The target was a SPOR domain-containing protein from the Terrabacteria group: MIETVDDTTWFVKRSADASPEAIIDRFGGGFRLRRFSLAESRRTQHGVFVSADAAETAWWRLRQKAR

The starting antibody Fv, numbered sequentially along each chain, was: VH: EVQLVESGGGLVQPGGSLRLSCAASGFTLSKFFMNWVRQAPGKGLEWVGEIVSVTSKVTTHYAESVKGRFTISRDDSKNSLYLQMNSLKTEDTAVYYCARFLVVVDLITGTYQNEAPWGQGTTVTVSS VL: DIVMTQTPLSLSVTPGQPASISCKSSQSLVKNNDITPLNWVLQKPGQSPQRLIYEVSNRDSGVPDRFSGSGSGTDFTLKISRVEAEDVGVYYCMQMLGPYTFGQGTKLEIK

Modelled complex:
Amino acid sequence: MIETVDDTTWFVKRSADASPEAIIDRFGGGFRLRRFSLAESRRTQHGVFVSADAAETAWWRLRQKAR
Amino acid sequence: EVQLVESGGGLVQPGGSLRLSCAASGFTLSKFFMNWVRQAPGKGLEWVGEIVSVTSKVTTHYAESVKGRFTISRDDSKNSLYLQMNSLKTEDTAVYYCARFLVVVDLITGTYQNEAPWGQGTTVTVSS
Amino acid sequence: DIVMTQTPLSLSVTPGQPASISCKSSQSLVKNNDITPLNWVLQKPGQSPQRLIYEVSNRDSGVPDRFSGSGSGTDFTLKISRVEAEDVGVYYCMQMLGPYTFGQGTKLEIK
Repeated sequence: MIETVDDTTWFVKRSADASPEAIIDRFGGGFRLRRFSLAESRRTQHGVFVSADAAETAWWRLRQKAR
Repeated sequence: EVQLVESGGGLVQPGGSLRLSCAASGFTLSKFFMNWVRQAPGKGLEWVGEIVSVTSKVTTHYAESVKGRFTISRDDSKNSLYLQMNSLKTEDTAVYYCARFLVVVDLITGTYQNEAPWGQGTTVTVSS
Repeated sequence: DIVMTQTPLSLSVTPGQPASISCKSSQSLVKNNDITPLNWVLQKPGQSPQRLIYEVSNRDSGVPDRFSGSGSGTDFTLKISRVEAEDVGVYYCMQMLGPYTFGQGTKLEIK
């Protein structure tokens, strides 16, 4: 699920009560997907996508394959 | 074939209004950031504004020079983008382009998707 | 807003010779080797703009390999290794980090 943080930023979470796994923000004319970390410098990038939904979908595909 | 076609330009007096249209074909317009860019005669390119859907919420942003006077909207059933221009000034005289600024970089698969169509432009002249 | 400054504003080049266009941003477009949203756009005479290069150095489909982009941070460069007659037009750098802005344009002419 996607949780709105502000007008330009969203969390990717398994559920409303879960910790965020990824963060999505407006960037470069699209939606940048990064792994979430409290430390900004540790947020690894996974790309820029056409929509927040596309970025979330890419995140869950990555997590499924890493299993 | 991805294509954008603008229409609705013309001559209008200062203080007047005009509505520009942009018809998209070959892609679903509502899935992308869509933009208006203008070019005054003999001048460079100036971004006017954008429209995007975020989690089903439609959001617009504008350049400071047009804020409060211009409104971007779209009609998803017609796959069309609009620019409503009110309180027009002579400084708004330009060719107006609609464009898709696509930046898709998929670092997971190592691929990119990269069509960035611009329309042919429609001319707006604001003159008394 | 991020100001994009191009130099030179005009070039006159003999066919077959190289050309180089500089673009500076008023603030860094990238942090820590992130994706850099810097594009190059060409407007040929009487035509709509078309993107040439996205994300600093990636050529769009159909763009000849004599075009190359480079740079980081605030300093970016477009190079044409051997200018041809069809390369005439106005070249713009464009940033997509904040509210989108273009450089002033560099007009390329054949001498």

Every structure and outcome here was predicted, not measured.

## Round 1

Heavy-chain Val103Leu came with light-chain Ile35Ser. The valine had grazed target Val48, while the isoleucine rested against target Phe27, Gln45 and Gly47. The pair was predicted to impair binding relative to the starting baseline. No reliable pose emerged, so lost hydrophobic packing was only a possible explanation.

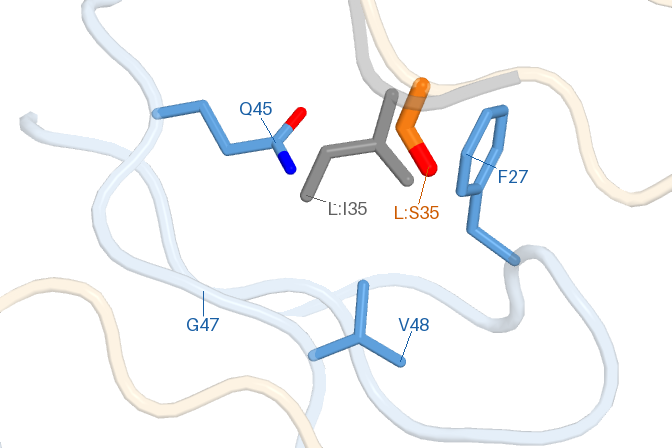
Light-chain Ile35Ser (old side chain gray, new orange) with target Phe27, Gln45, Gly47 and Val48 (blue). Dashes in these pictures mark polar contacts in a single prediction; the text counts only contacts that most of the models share.

## Round 2

Next came heavy-chain Ser53Thr/Thr55Arg and light-chain Asn32Gly. The serine had brushed target Phe31 and the threonine target Ile2; the asparagine lacked a steady contact. This design came out ahead in the prediction and became the baseline. Of the new residues, only Arg55 engaged the target, forming salt bridges with helical Asp53 and Glu56. That charge pairing probably drove the gain.

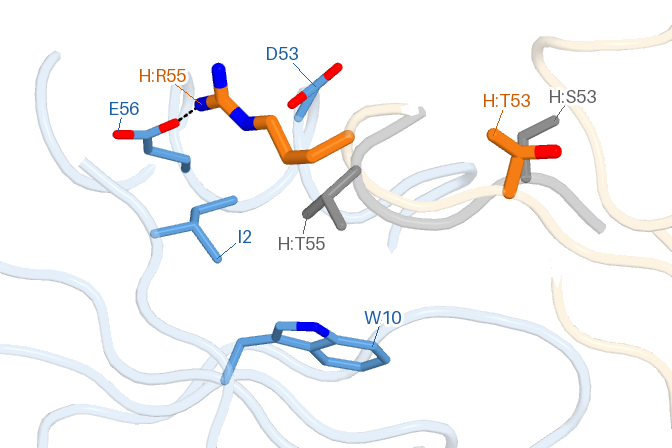
Heavy-chain Ser53Thr/Thr55Arg with target Ile2, Trp10, Asp53 and Glu56.

## Round 3

Heavy-chain Val52Phe/Val105Leu replaced one valine touching target Phe31 and another hydrogen-bonded, backbone to backbone, with target Val48. The mutations were predicted to improve binding, and both were kept. Leu105 preserved the backbone bond, while Phe52 reached target Trp10 as well as Phe31, suggesting that a ring covered this aromatic patch better.

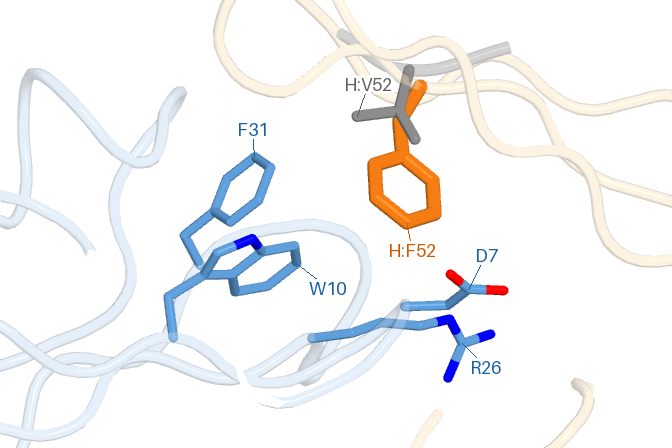
Heavy-chain Val52Phe with target Trp10, Arg26 and Phe31.

## Round 4

Before heavy-chain Thr53Ile/Ile108Phe, the threonine skimmed target Phe31 and the isoleucine met target His46, Ala58 and Leu62. Predicted binding was essentially unchanged, so the baseline stayed. Ile53 remained peripheral and Phe108 kept only the alanine and leucine contacts; extra bulk apparently added little.

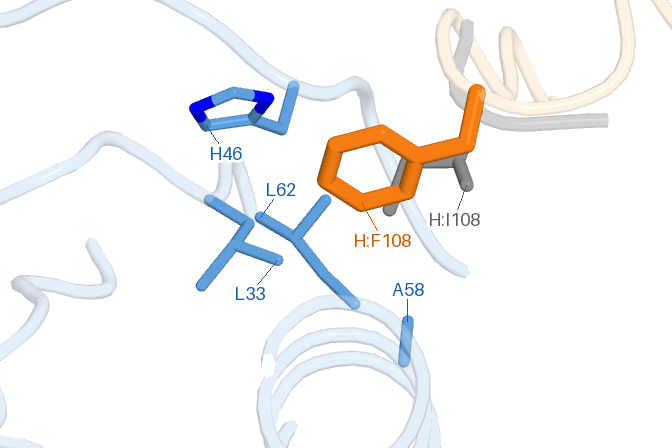
Heavy-chain Ile108Phe with target His46, Ala58 and Leu62.

## Round 5

Heavy-chain Leu102Ile joined light-chain Pro37Tyr/Tyr100Asp. On the target, the leucine had touched Gly29 and Val50, the proline Phe27, and the tyrosine Arg26 and the Gly29 backbone. The combination came out far behind in the prediction. Tyr37 added contacts, but Ile102 lost target Val50 and Asp100 scarcely reached target Arg26. Those losses may have outweighed the additions.

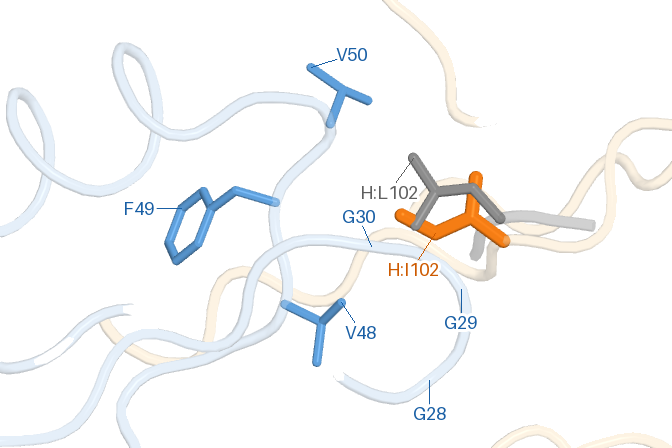
Heavy-chain Leu102Ile with target Gly29, Gly30 and Val50.

## Round 6

Heavy-chain Glu50Asp/Val104Leu/Leu107Gln changed residues that respectively formed a salt bridge with target Arg26, touched target Val50, and lay along target His46 and Gly47. Together they were predicted to impair binding. The bridge survived and Leu104 added target Phe49, but Gln107 lost close packing and the backbone hydrogen bond to His46, plausibly loosening the loop from the target strand.

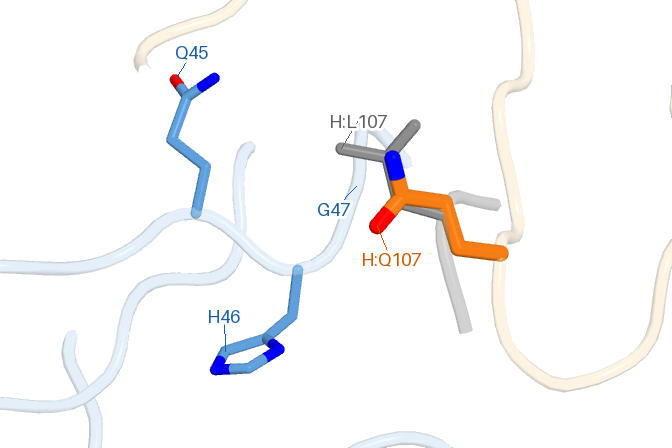
Heavy-chain Leu107Gln with target Gln45, His46 and Gly47.

## Round 7

Heavy-chain Phe33Trp accompanied light-chain Tyr100Gln. The phenylalanine had covered target Arg26 and Gly29 through Phe31; the tyrosine shared Arg26 and Gly29. In the prediction, this variant fell behind. Trp33 found no new partners, while Gln100 hydrogen-bonded to Arg26 but released Gly29. Removing the light-chain ring or enlarging the heavy-chain one could have been responsible.

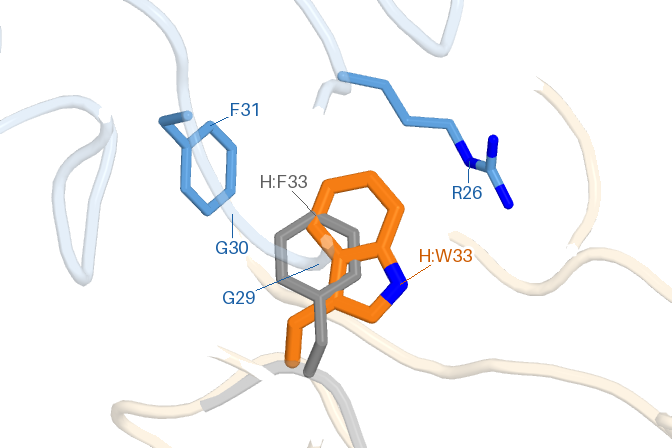
Heavy-chain Phe33Trp with target Arg26, Gly29, Gly30 and Phe31.

## Round 8

Heavy-chain Glu50Asp returned, shortening the partner of target Arg26, alongside light-chain Asn33Leu, where asparagine had touched target Gln45. The prediction was for impaired binding. Asp50 kept the salt bridge without the packing, and Leu33 gained target Thr44 and a backbone hydrogen bond to Gln45. These contacts did not clearly explain the setback.

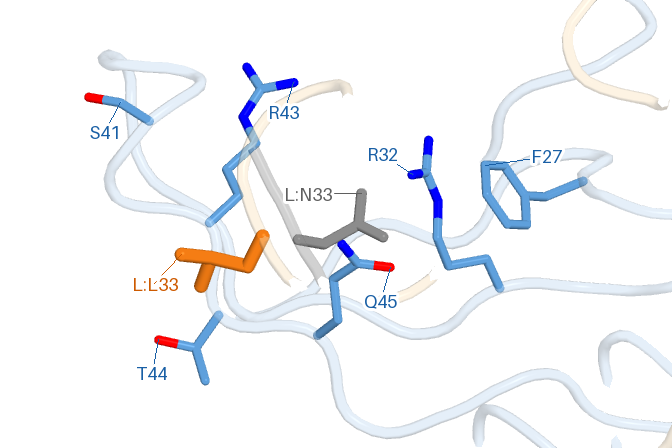
Light-chain Asn33Leu with target Phe27, Thr44 and Gln45.

## Round 9

Heavy-chain Leu102Val was paired with light-chain Ile35Trp. The leucine had contacted target Gly29 and Val50, the isoleucine target Phe27, Gln45, Gly47 and Val48. The pair came out behind in the prediction. Val102 no longer reached Val50 and Trp35 lost Gln45, suggesting that one was too short and the other poorly shaped.

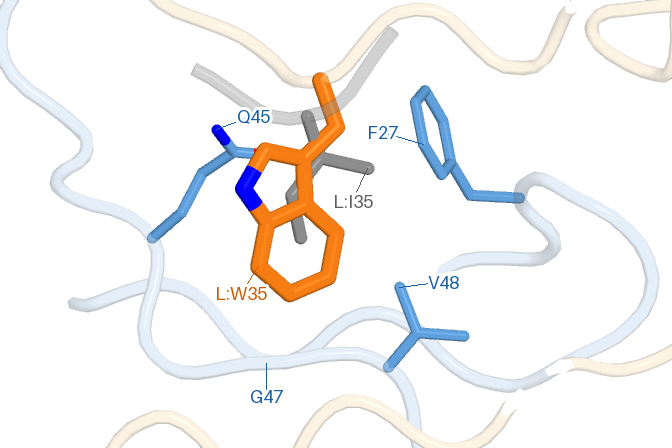
Light-chain Ile35Trp with target Phe27, Gln45, Gly47 and Val48.

## Round 10

Heavy-chain Glu50Tyr/Thr59His replaced the glutamate paired with target Arg26 and a threonine lying against target Asp7. This was predicted to impair binding severely. His59 still touched Asp7, but neutral Tyr50 offered Arg26 only a hydrogen bond. The missing salt bridge was the likeliest cost.

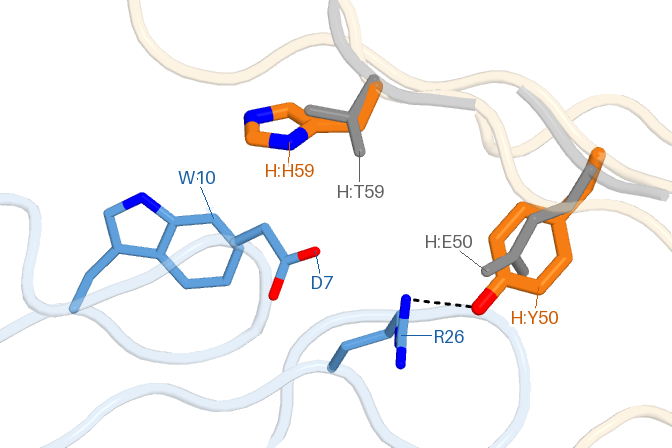
Heavy-chain Glu50Tyr/Thr59His with target Asp7, Trp10 and Arg26.

## Round 11

Heavy-chain Phe52Leu altered the ring against target Trp10 and Phe31, and light-chain Ile35Tyr the residue spanning target Phe27, Gln45, Gly47 and Val48. The prediction put this design far behind. Leu52 kept both partners, while Tyr35 traded Gln45 and Gly47 for target Gly28. Reduced aromatic packing and a shifted light-chain fit may both have contributed.

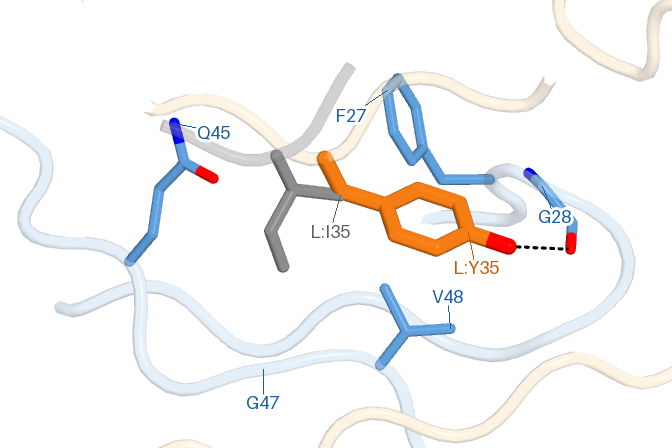
Light-chain Ile35Tyr with target Phe27, Gly28, Gln45 and Gly47.

## Round 12

Heavy-chain Glu50Arg/Leu102Thr revisited the salt bridge to target Arg26 and the packing against target Gly29 and Val50. Binding was predicted to suffer. Arg50 placed a positive charge beside the target's arginine, and Thr102 merely brushed Gly29. Repulsion and lost hydrophobic contact were both plausible causes.

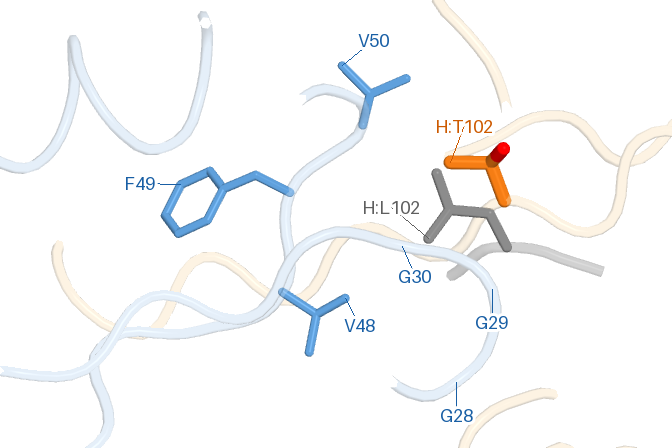
Heavy-chain Leu102Thr with target Gly29, Gly30 and Val50.

## Round 13

Heavy-chain Phe52Glu/Thr53Met came with light-chain Pro37Tyr. On the target, the phenylalanine had met Trp10 and Phe31, the threonine had grazed Phe31, and the proline had rested on Phe27. Predicted binding dropped sharply. With no dependable pose, the contacts were unknown, though a charge would probably suit that aromatic patch poorly.

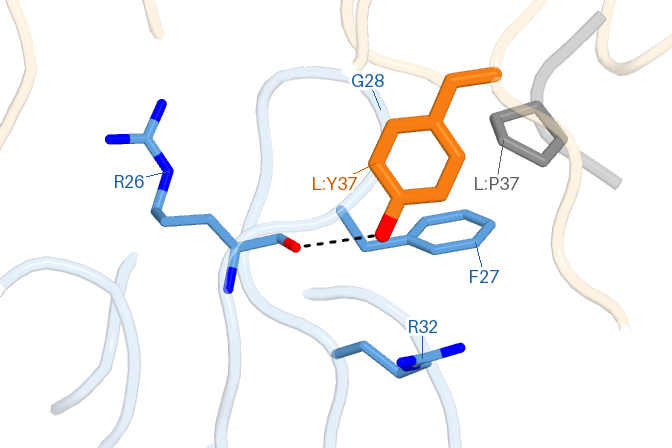
Light-chain Pro37Tyr with target Arg26, Phe27 and Gly28.

## Round 14

Heavy-chain Lys31Leu/Lys57Asn joined light-chain Ile35His. Lys31 had skimmed target Val50, Lys57 had formed a salt bridge with target Asp7, and Ile35 had nestled beside target Phe27, Gln45, Gly47 and Val48. The trio came out far behind in the prediction. Leu31 stayed marginal, Asn57 lost the bridge, and His35 retained only Gln45. Either loss could have mattered.

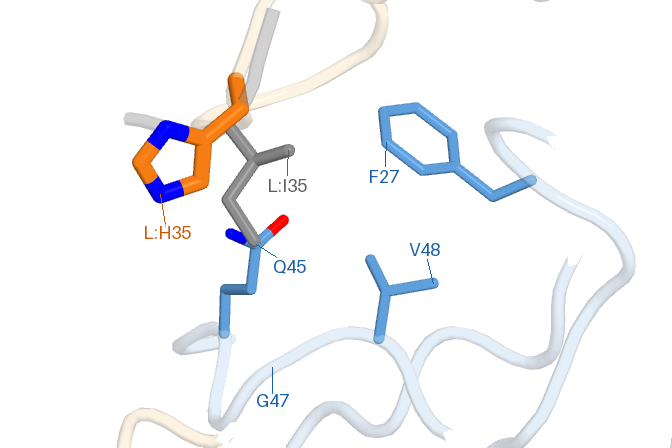
Light-chain Ile35His with target Phe27, Gln45, Gly47 and Val48.

## Round 15

Heavy-chain Leu102Phe and light-chain Tyr100Phe replaced two neighbours of target Gly29, which also touched target Val50 and Arg26 respectively. The prediction was about level with the baseline, and neither was kept. Phe102 held Val50 and spread onto target Gly30, Val48 and Phe49; Phe100 lost Arg26 and its hydrogen bond to Gly29. Gains and losses may have cancelled.

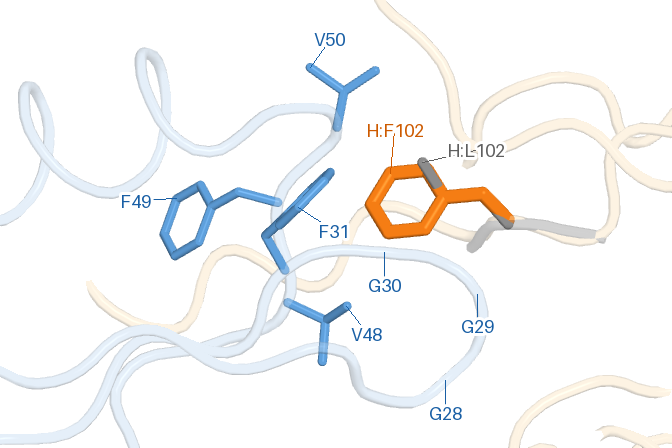
Heavy-chain Leu102Phe with target Gly29, Val48, Phe49 and Val50.

## Round 16

Heavy-chain Glu50Arg/Arg55Thr accompanied light-chain Gly98Glu. The glutamate had paired with target Arg26 and the arginine with target Asp53 and Glu56; the glycine hardly reached Arg26. These mutations were predicted to impair binding greatly. Glu98 formed its own bridge to Arg26, apparently too little to offset repulsion from Arg50 and the loss of both bridges at position 55.

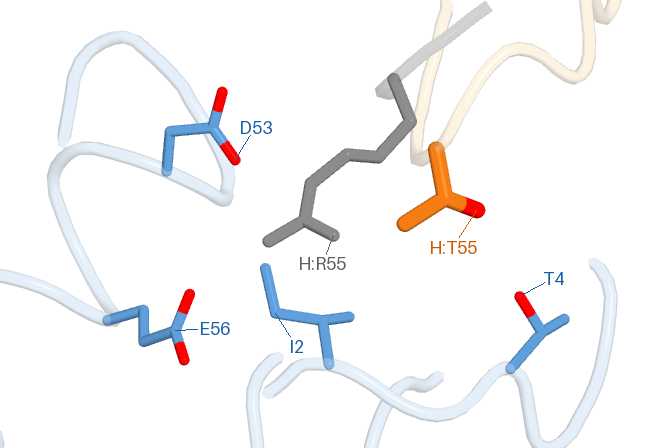
Heavy-chain Arg55Thr with target Ile2, Asp53 and Glu56.

## Round 17

Heavy-chain Gln113Glu/Ala116Ser changed residues without steady target contacts, and light-chain Gly98Phe the glycine grazing target Arg26. This design came out ahead in the prediction, and all three were kept. Phe98 lay against Arg26, possibly in a cation–π interaction, and heavy-chain His61 gained a hydrogen bond to that arginine, while heavy-chain Glu50 and light-chain Tyr100 stopped packing against it. Glu113 and Ser116 stayed off the interface but could have helped indirectly.

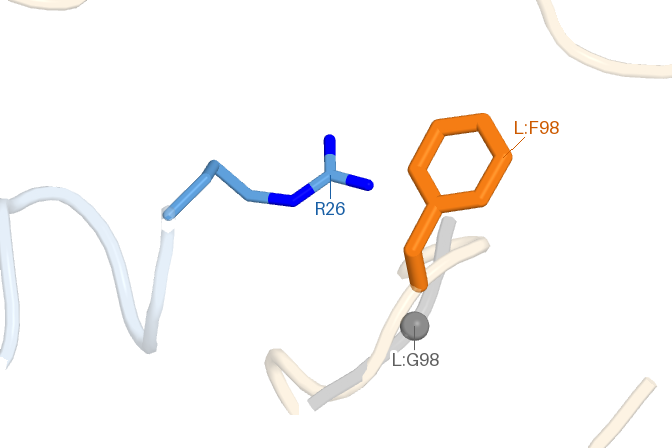
Light-chain Gly98Phe with target Arg26.

## What the predictions favored

The best design carried heavy-chain Val52Phe/Ser53Thr/Thr55Arg/Val105Leu/Gln113Glu/Ala116Ser and light-chain Asn32Gly/Gly98Phe. It came out far ahead of the start in the prediction, with an interface modelled at moderate confidence.

Its sequence was: VH: EVQLVESGGGLVQPGGSLRLSCAASGFTLSKFFMNWVRQAPGKGLEWVGEIFTVRSKVTTHYAESVKGRFTISRDDSKNSLYLQMNSLKTEDTAVYYCARFLVVLDLITGTYENESPWGQGTTVTVSS VL: DIVMTQTPLSLSVTPGQPASISCKSSQSLVKGNDITPLNWVLQKPGQSPQRLIYEVSNRDSGVPDRFSGSGSGTDFTLKISRVEAEDVGVYYCMQMLFPYTFGQGTKLEIK

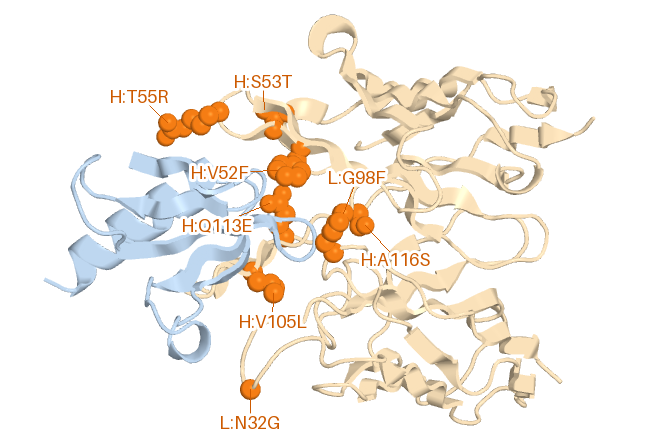
The final complex, with the target pale blue, the binder pale orange and side chains changed from the start as orange spheres.

Because mutations always came in groups, individual preferences remained inferences. The predictions favored complementary charges: heavy-chain Arg55 facing target Asp53 and Glu56, and heavy-chain Glu50 facing target Arg26. They also favored aromatic rings at light-chain 98, against that same arginine, and heavy-chain 52, over target Trp10 and Phe31.

Along the target strand from His46 to Phe49, they favored backbone hydrogen bonds from heavy-chain 105 and 107, supported by hydrophobic side chains: leucine at heavy-chain 107, isoleucine at light-chain 35, and leucine or phenylalanine at heavy-chain 102 to reach target Val50.

The changes to avoid, on these predictions, were replacing heavy-chain Glu50, even with aspartate, swapping light-chain Ile35 for a polar or aromatic residue, putting a β-branched side chain at heavy-chain 102, and removing the ring at heavy-chain 52 or light-chain 100.